# Designing a nanobody against a bacterial rhodanese domain protein

How do you cover a surface where greasy side chains sit right beside charged ones? At this site on a rhodanese domain-containing protein from a Hyphomicrobiales bacterium, methionine and leucine lie among arginines, a lysine and several acidic residues, mostly on helices and loops. A binder has to bury the nonpolar parts without leaving charges cut off from both water and a partner.

Target sequence: MTFKIVALEDIGSDTLLDVREIGEFEAGCFDNAQHVALSKLSLTVDVMQEFDKTHTYILYCVKGMRARNAAQIMRDGGFENVCLLDRGYA

Starting nanobody (VHH): QVQLQESGGGLVQAGGSLRLSCAASGSTISDDDVGWYRQAPGKQREFVAISDSDIDLEAGSVKGRFTISRDNAKNTVYLQMNSLEPEDTAVYYCNVLVEFRQYWGQGTQVTVSA

Predicted complex (target, then binder):
Amino acid sequence: MTFKIVALEDIGSDTLLDVREIGEFEAGCFDNAQHVALSKLSLTVDVMQEFDKTHTYILYCVKGMRARNAAQIMRDGGFENVCLLDRGYA
Amino acid sequence: QVQLQESGGGLVQAGGSLRLSCAASGSTISDDDVGWYRQAPGKQREFVAISDSDIDLEAGSVKGRFTISRDNAKNTVYLQMNSLEPEDTAVYYCNVLVEFRQYWGQGTQVTVSA
Repeated sequence: MTFKIVALEDIGSDTLLDVREIGEFEAGCFDNAQHVALSKLSLTVDVMQEFDKTHTYILYCVKGMRARNAAQIMRDGGFENVCLLDRGYA
Repeated sequence: QVQLQESGGGLVQAGGSLRLSCAASGSTISDDDVGWYRQAPGKQREFVAISDSDIDLEAGSVKGRFTISRDNAKNTVYLQMNSLEPEDTAVYYCNVLVEFRQYWGQGTQVTVSA
């Protein structure tokens, strides 16, 4: 599946989602990022049941593969606007 | 461009083990994200295991049974599959992500009989 790619400079007020593991997130992340690890999301999309599915989410990891898998899970779970960031955080 | 060739599939009895290989050519993939995916008949393709920088992650459905690994000298990625069950029957694909472009192999069939 393909996803729209958004430049970091263009994210505006959309929600940035870090899908790395908690230890990586706690060591550093993009400003204002929210955290949902792919490892938890891959068990059930219900870990995001309180998230507004009509909002726009822009996902990132280190190089992109975790973000792509998380984006697919969210889309299959009814999230309407799921995008990928044009870079990762290391 | 990267070209990927899976091998190592076949028929195996439940409880058995199998190792899949994915040989890459056309470019070195040692620094790229790699993954194994599977697609059973009538189902969507799903990730099985991924290797992302310092993180190896397996999907919940194969927890503790499958291991992804690399041999960078051979430009090859492996999937070690242990404790196989009939529900693991699928075509297995490897995938490499290079600067937002995905490259896929043609797939290898794994069939697990009771």

The structures here are computational predictions, and every outcome comes from assessing those modelled interfaces, not from measurement. Numbering runs sequentially along each chain, with no antibody scheme, and residues belong to the nanobody unless I assign them to the target. Each mutant is made from the running best and compared with it.

## 1. Asp33Asn and Gly35Pro

In CDR1, Asp33 rests against target Lys63 and Met65 and hydrogen-bonds to that methionine's backbone, while Gly35 just grazes the methionine. With Asp33Asn and Gly35Pro, the modelled complex seems far more loosely bound.

No reliable binding position emerges, so there are no new contacts to read. Proline may distort the local backbone, but I can't separate that from the loss of the aspartate.

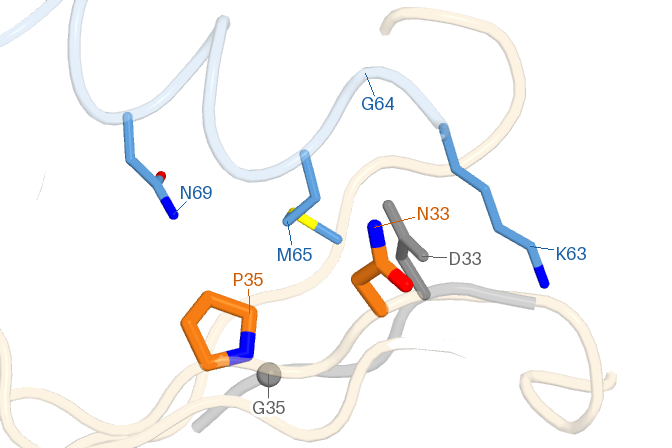
Asp33Asn and Gly35Pro, with old side chains in gray, new ones in orange, and target Lys63, Gly64, Met65 and Asn69 in blue. These views use one predicted model apiece and draw its polar contacts as dashes; the text follows the consensus of the predictions, so the two can differ.

## 2. Asp33Ser and Asn95Asp

Asp33 bonds to the backbone of target Met65, a residue that Asn95 in CDR3 only brushes. After Asp33Ser and Asn95Asp, the predicted interaction is essentially undisturbed, and neither is kept.

Ser33 still lies against target Met65 but loses the hydrogen bond and the contact with target Lys63. Asp95 remains peripheral. A small polar residue apparently can serve at 33 without that bond, at least in this pairing.

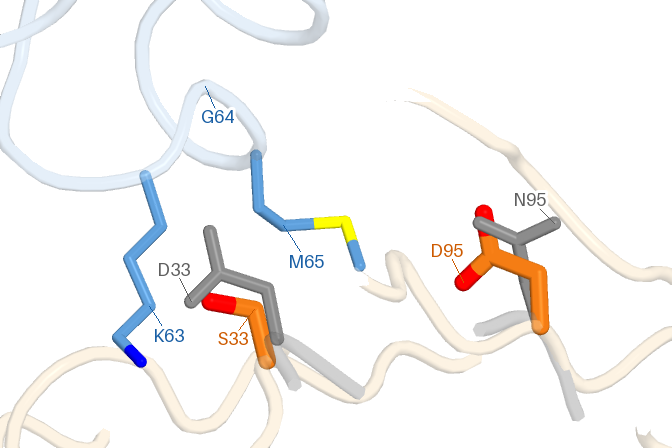
Asp33Ser and Asn95Asp beside target Lys63, Gly64 and Met65.

## 3. Ser53Asp and Ile55Phe

In CDR2, Ser53 touches target Val62, and Ile55 lies against target Glu24 and Arg66. Relative to the running best, Ser53Asp with Ile55Phe hardly alters the predicted association, so the starting design stays.

Asp53 forms a salt bridge with target Lys63, Phe55 meets target Glu21 and Arg66, and Phe100 picks up target Arg87. The new charge pair may only repay the cost of shedding water and giving up the old contacts.

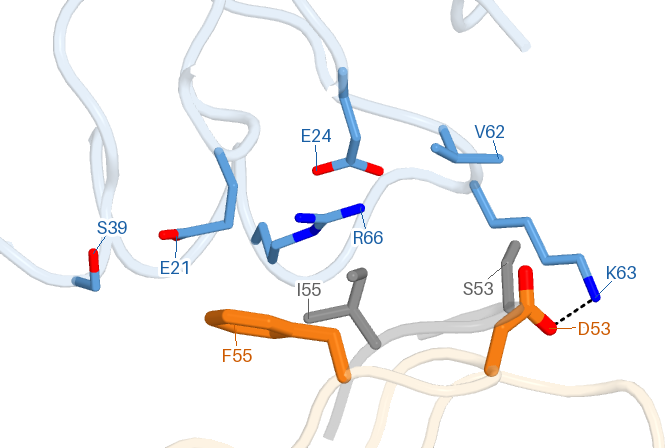
Ser53Asp and Ile55Phe among target Glu21, Glu24, Val62, Lys63 and Arg66.

## 4. Ile50Trp

Ile50 in CDR2 sits against target Met65 and Arg66, in the middle of the site. I'd call Ile50Trp a heavy loser for predicted binding.

The nanobody can no longer be placed with confidence. The likeliest explanation is that an indole ring is too bulky for the space isoleucine fills against this helix.

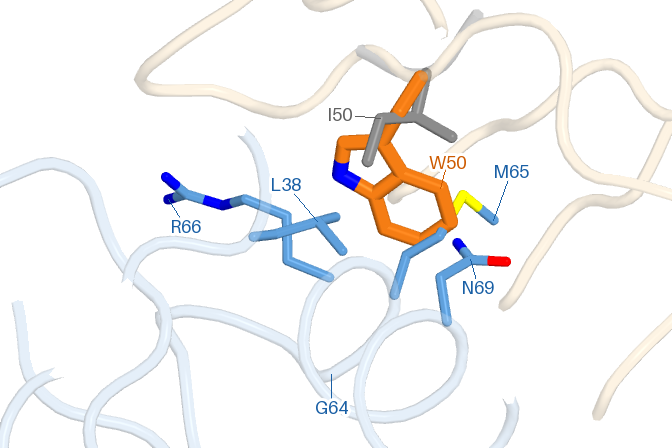
Ile50Trp laid onto the earlier design's pose, near target Leu38, Met65, Arg66 and Asn69.

## 5. Gly35Lys and Phe100Ile

Gly35 scarcely reaches target Met65. Phe100 in CDR3 contacts target Ile5 and Asp86, and its backbone hydrogen-bonds to target Arg68. With Gly35Lys and Phe100Ile, the computed complex seems much more loosely bound.

Its geometry is too uncertain to explain why. Both mutants that replace Gly35 fare badly, which hints at little room there, but each carries a second mutation.

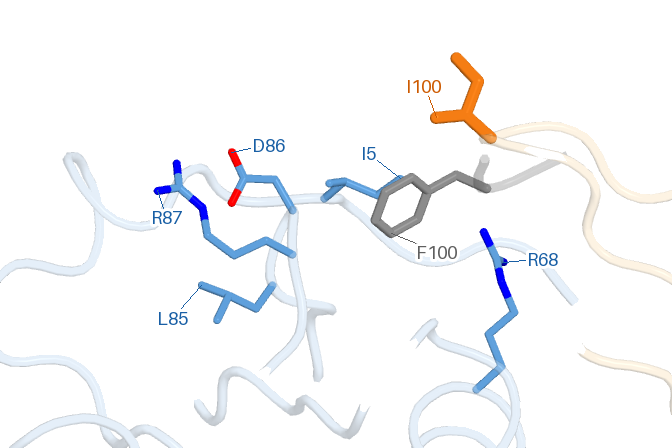
Phe100Ile laid onto the earlier design's pose, near target Ile5, Arg68 and Asp86.

## 6. Asp31Arg and Ile50Leu

Asp31 in CDR1 hydrogen-bonds through its backbone to target Lys63, and Ile50 covers target Met65 and Arg66. Under Asp31Arg and Ile50Leu, the modelled interaction is largely undisturbed, and the pair is dropped.

Both new residues keep those contacts. Charge reversal at 31 is probably tolerated because the bond uses the main chain, and leucine matches isoleucine in size. Elsewhere, Asp54 gains a salt bridge to target Arg66 but also comes close to the like charge of target Glu24.

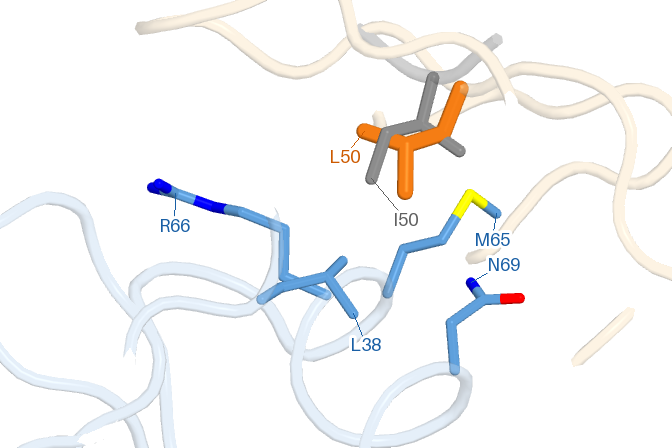
Ile50Leu beside target Leu38, Met65, Arg66 and Asn69.

## 7. Asp33Glu

Asp33, which touches target Lys63 and bonds to the backbone of target Met65, is lengthened by one methylene. Relative to the running best, Asp33Glu weakens the predicted association.

There is no dependable pose to inspect. Since the charge is unchanged, I infer that side-chain length matters here.

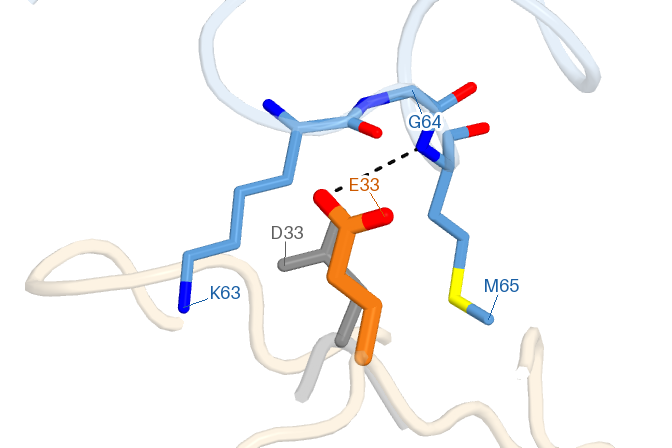
Asp33Glu next to target Lys63, Gly64 and Met65.

## 8. Asp33Lys and Ile55Leu

Asp33 sits against target Lys63 and Met65, and Ile55 against target Glu24 and Arg66. I'd call Asp33Lys with Ile55Leu a big loser for computed binding.

The model settles on no trustworthy arrangement. I suspect the long, positive side chain introduced beside target Lys63, although the leucine could contribute.

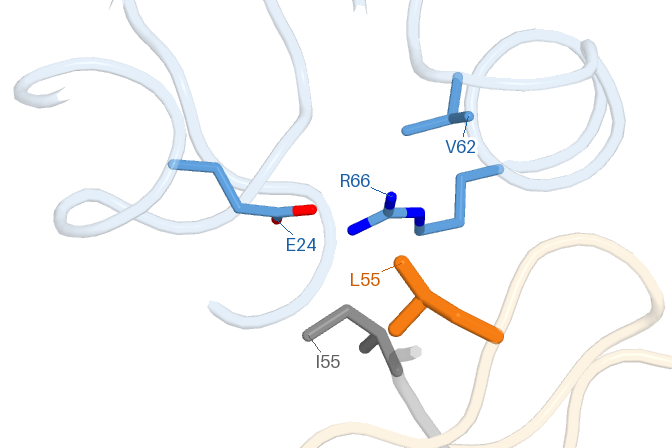
Ile55Leu near target Glu24, Val62 and Arg66.

## 9. Leu57Ile and Phe100Arg

Leu57 in CDR2 leans on target Leu38 and Ser39, while Phe100 lies against target Ile5 and Asp86. With Leu57Ile and Phe100Arg, the predicted complex seems more tightly bound, and this becomes the running best.

Ile57 contacts target Leu38 and Arg66. Arg100 keeps the backbone bond to target Arg68, rests on target Asp86 and adds a hydrogen bond to that aspartate's backbone. A positive hydrogen-bond donor plausibly suits this spot, but either mutation could be responsible.

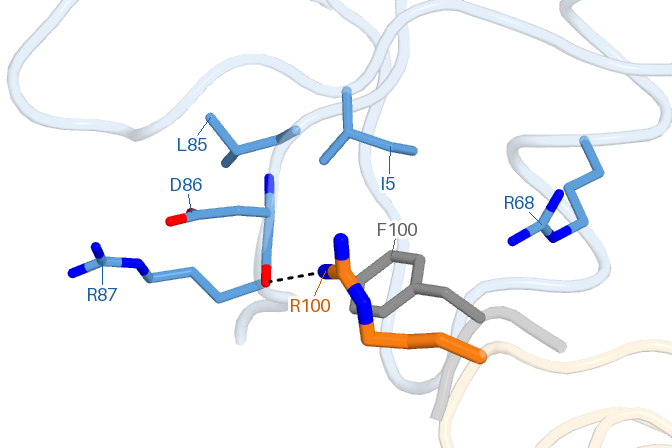
Phe100Arg among target Ile5, Arg68, Leu85, Asp86 and Arg87.

## 10. Asp33Glu and Ile55Val

In the running best, Asp33 still meets target Lys63 and Met65, and Ile55 touches target Glu21 and Glu24. Due to Asp33Glu and Ile55Val, the modelled interaction is undermined.

Glu33 hydrogen-bonds to the backbones of target Gly64 and Met65, while Val55 makes only glancing contact. The extra bond doesn't rescue the design. Given mutant 7, accommodating the longer acid probably costs more than it returns.

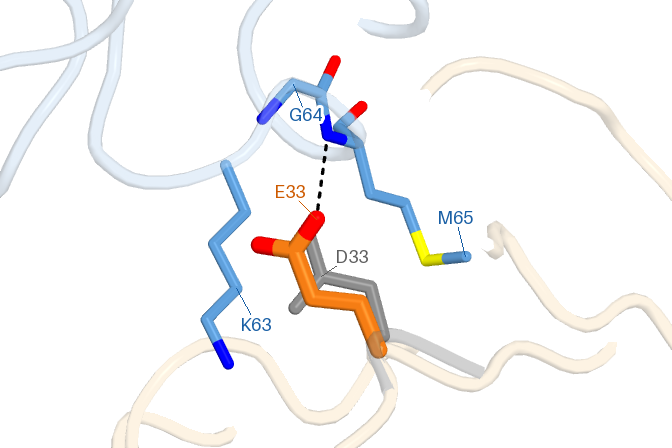
Asp33Glu alongside target Lys63, Gly64 and Met65.

## 11. Asp33Gln and Ile57Val

Asp33 holds the backbone of target Met65, and Ile57 spans target Leu38 and Arg66. Relative to the running best, Asp33Gln with Ile57Val greatly weakens the computed association.

No convincing pose results. Glutamine is about as long as glutamate, which fits a length limit at 33, though trimming residue 57 may also hurt.

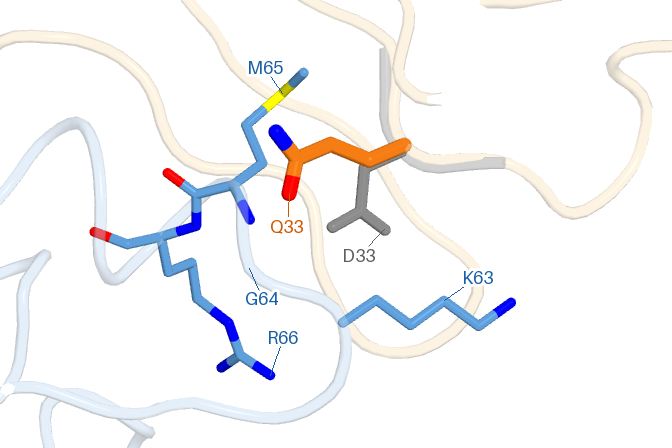
Asp33Gln laid onto the earlier design's pose, near target Lys63, Gly64, Met65 and Arg66.

## 12. Ala59Pro

Ala59, at the end of CDR2, has no consistent contact with the target. I'd call Ala59Pro a winner for predicted binding, and it joins the running best.

Pro59 only skims target Ser42. Meanwhile Ile57 gains target Ser39, and Ser53 loses target Val62. These small shifts don't explain the gain well; proline may stiffen the backbone in a useful shape.

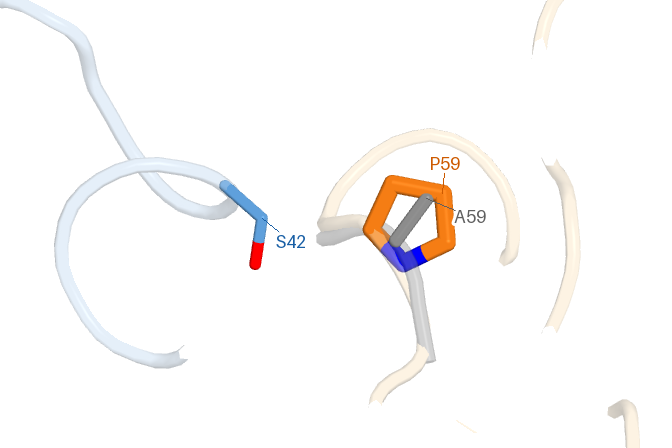
Ala59Pro near target Ser42.

## 13. Ile55Val

Ile55 now rests on target Glu21 alone. With Ile55Val, the modelled complex seems about as tightly bound, so the running best is unchanged.

Val55 touches target Glu21 and Arg66. Isoleucine's extra carbon looks dispensable, which supports blaming the glutamate in mutant 10.

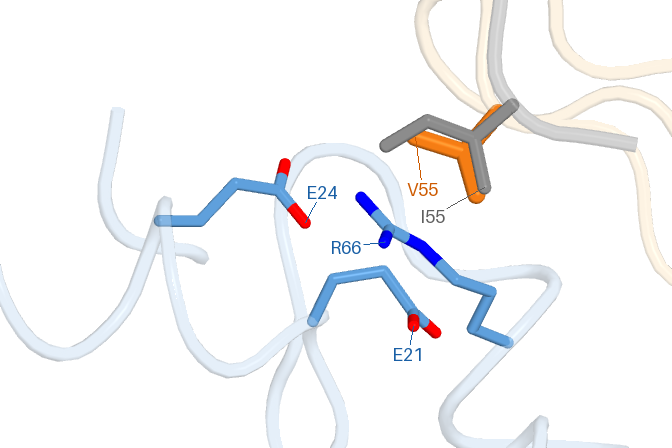
Ile55Val beside target Glu21, Glu24 and Arg66.

## 14. Asp54Ala and Ile55Val

Asp54 in CDR2 has no steady partner, and its neighbour Ile55 touches target Glu21. Due to Asp54Ala and Ile55Val, the predicted interaction is reinforced, and both are carried forward.

Val55 makes the same contacts as in mutant 13, while Ala54 lightly brushes target Glu24 and Arg66. Because valine alone is neutral, the gain points to Asp54Ala, at least alongside Val55. Removing a carboxylate near target Glu24 probably relieves repulsion.

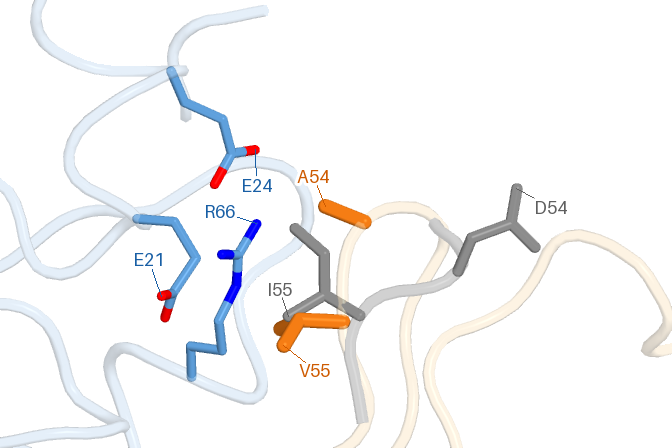
Asp54Ala and Ile55Val beside target Glu21, Glu24 and Arg66.

## 15. Asp33Tyr and Ile50Leu

Asp33 and Ile50 both contact target Met65, and Ile50 also reaches target Arg66. Relative to the running best, Asp33Tyr with Ile50Leu sharply weakens the predicted association.

The nanobody docks differently, with Tyr33 on target Leu38 and Arg66 and Leu50 on target Glu21. Leucine is tolerated in mutant 6, so the likelier cause is a ring too large for the original fit.

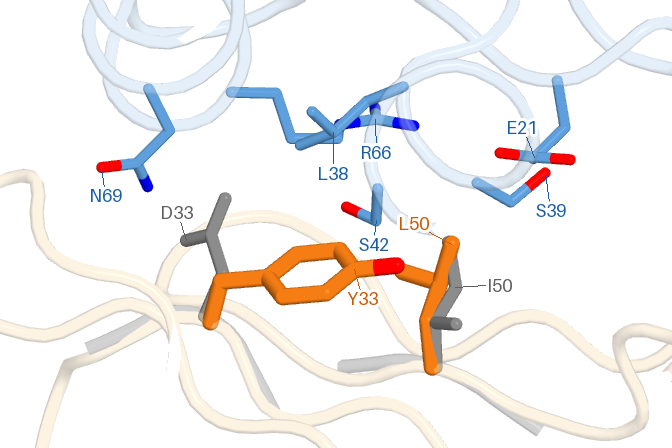
Asp33Tyr and Ile50Leu, with the old binder laid onto the new pose, near target Glu21, Leu38 and Arg66.

## 16. Arg100His

In the running best, Arg100 lies against target Asp86, no longer showing its earlier hydrogen bonds. I'd call Arg100His neutral for modelled binding, and arginine stays.

His100 gives up that contact and makes a backbone hydrogen bond to target Arg68. The trade appears even, suggesting that arginine itself isn't essential.

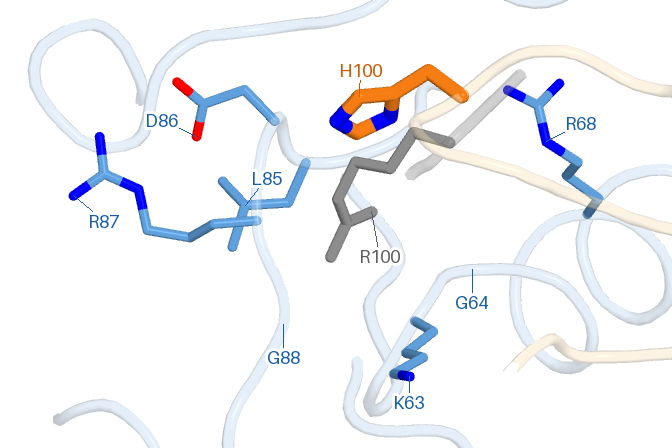
Arg100His near target Arg68, Leu85, Asp86 and Arg87.

## 17. Asp33Gly

Asp33 nestles against target Met65 and bonds to its backbone. With Asp33Gly, the computed complex seems more loosely bound.

Gly33 hardly reaches the methionine. Asp32 and Leu97 now touch target Lys63, but Asp31 loses its backbone bond to that lysine. Unlike serine, glycine probably leaves a gap and lets the loop shift.

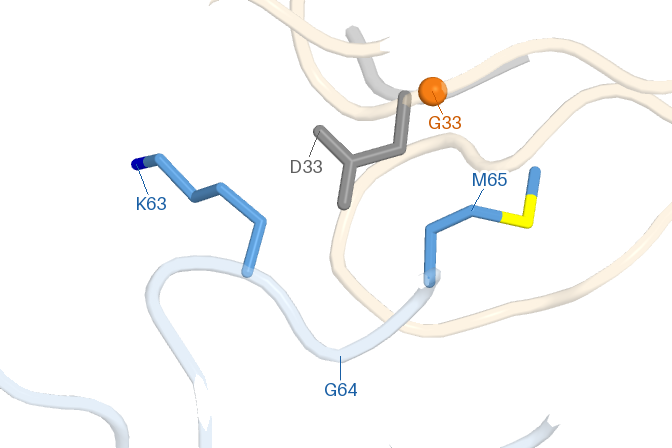
Asp33Gly beside target Lys63, Gly64 and Met65.

## 18. Asp31Asn and Leu97Val

Asp31 bonds through its backbone to target Lys63, and Leu97 in CDR3 covers target Gly64 and Met65. Due to Asp31Asn and Leu97Val, the predicted interaction is undermined.

Asn31 keeps the bond, whereas Val97 only grazes target Met65 and Arg68. Since position 31 accepts arginine in mutant 6, valine's shorter reach is the more plausible cause.

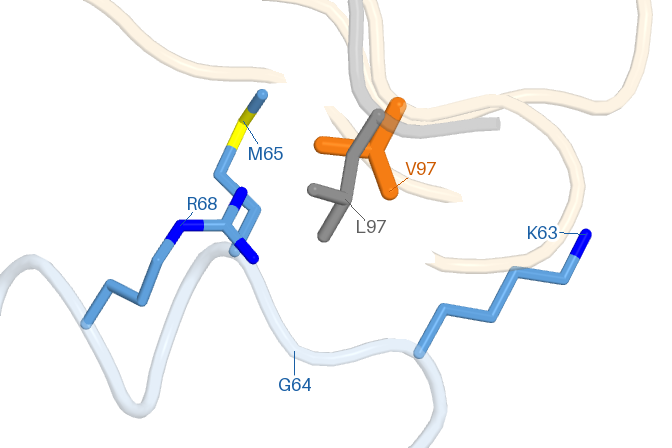
Leu97Val near target Lys63, Gly64, Met65 and Arg68.

## 19. Asp33Gly and Leu97Tyr

Asp33 and Leu97 both press on target Met65, with Leu97 also covering target Gly64. Relative to the running best, Asp33Gly with Leu97Tyr weakens the modelled association.

Tyr97 keeps leucine's contacts and adds packing and a hydrogen bond with target Arg68. However, Gly33 makes little contact, and Ile50, Asp52 and Ile57 stop packing against target Arg66. Glycine alone is already unfavorable, so tyrosine's own effect remains unclear.

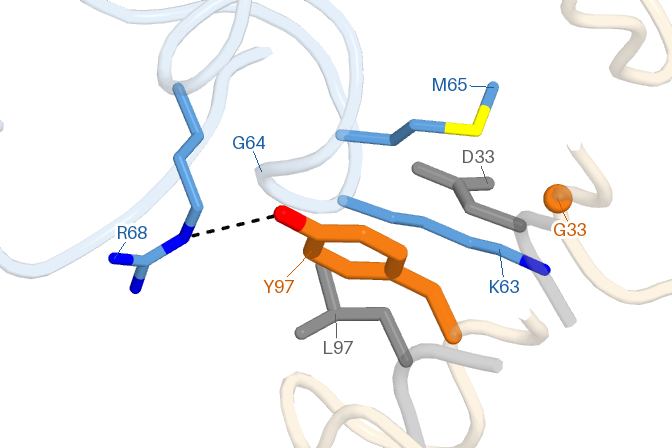
Asp33Gly and Leu97Tyr near target Lys63, Gly64, Met65 and Arg68.

## The best design and what this target wants

The overall best is mutant 14, which carries Asp54Ala, Ile55Val, Leu57Ile, Ala59Pro and Phe100Arg. Its predicted binding is far better than the starting design's, and its interface is modelled with confidence.

Final sequence: QVQLQESGGGLVQAGGSLRLSCAASGSTISDDDVGWYRQAPGKQREFVAISDSAVDIEPGSVKGRFTISRDNAKNTVYLQMNSLEPEDTAVYYCNVLVERRQYWGQGTQVTVSA

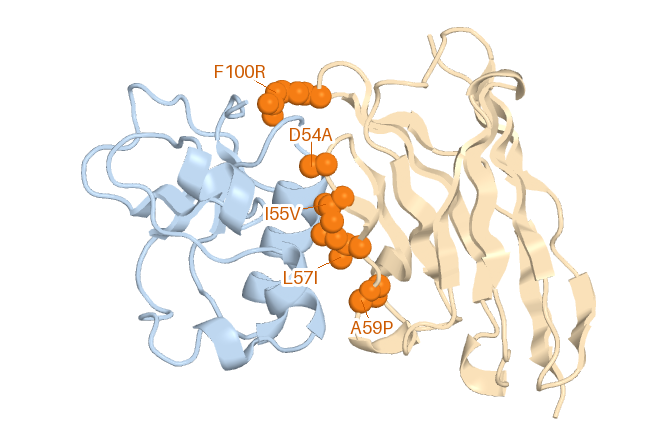
The whole final complex, with the target pale blue, the binder pale orange and side chains that differ from the start as orange spheres.

The predictions favor a close fit around target Met65 and Arg66. That means a short polar residue at 33 (aspartate, or possibly serine), a medium aliphatic one at 50, and probably at least leucine's reach at 97. Asp52 forms a salt bridge with target Arg66, framework Tyr37 and Phe47 meet target Asn69, and Gln102 touches target Arg68, though no mutant tests these four.

Around that core, the predictions favor alanine over aspartate at 54, near target Glu24, and proline at 59. They also favor the pairing of Ile57, against target Leu38, with Arg100, beside target Asp86. Positions 31, 55 and 100 appear to accept several kinds of side chain.

They argue against long or bulky residues at 33, glycine at that same position, tryptophan at 50 and, less certainly, replacing Gly35. In these models, an added hydrogen bond or salt bridge is no guarantee of improvement, so get the side-chain sizes in the core to fit first.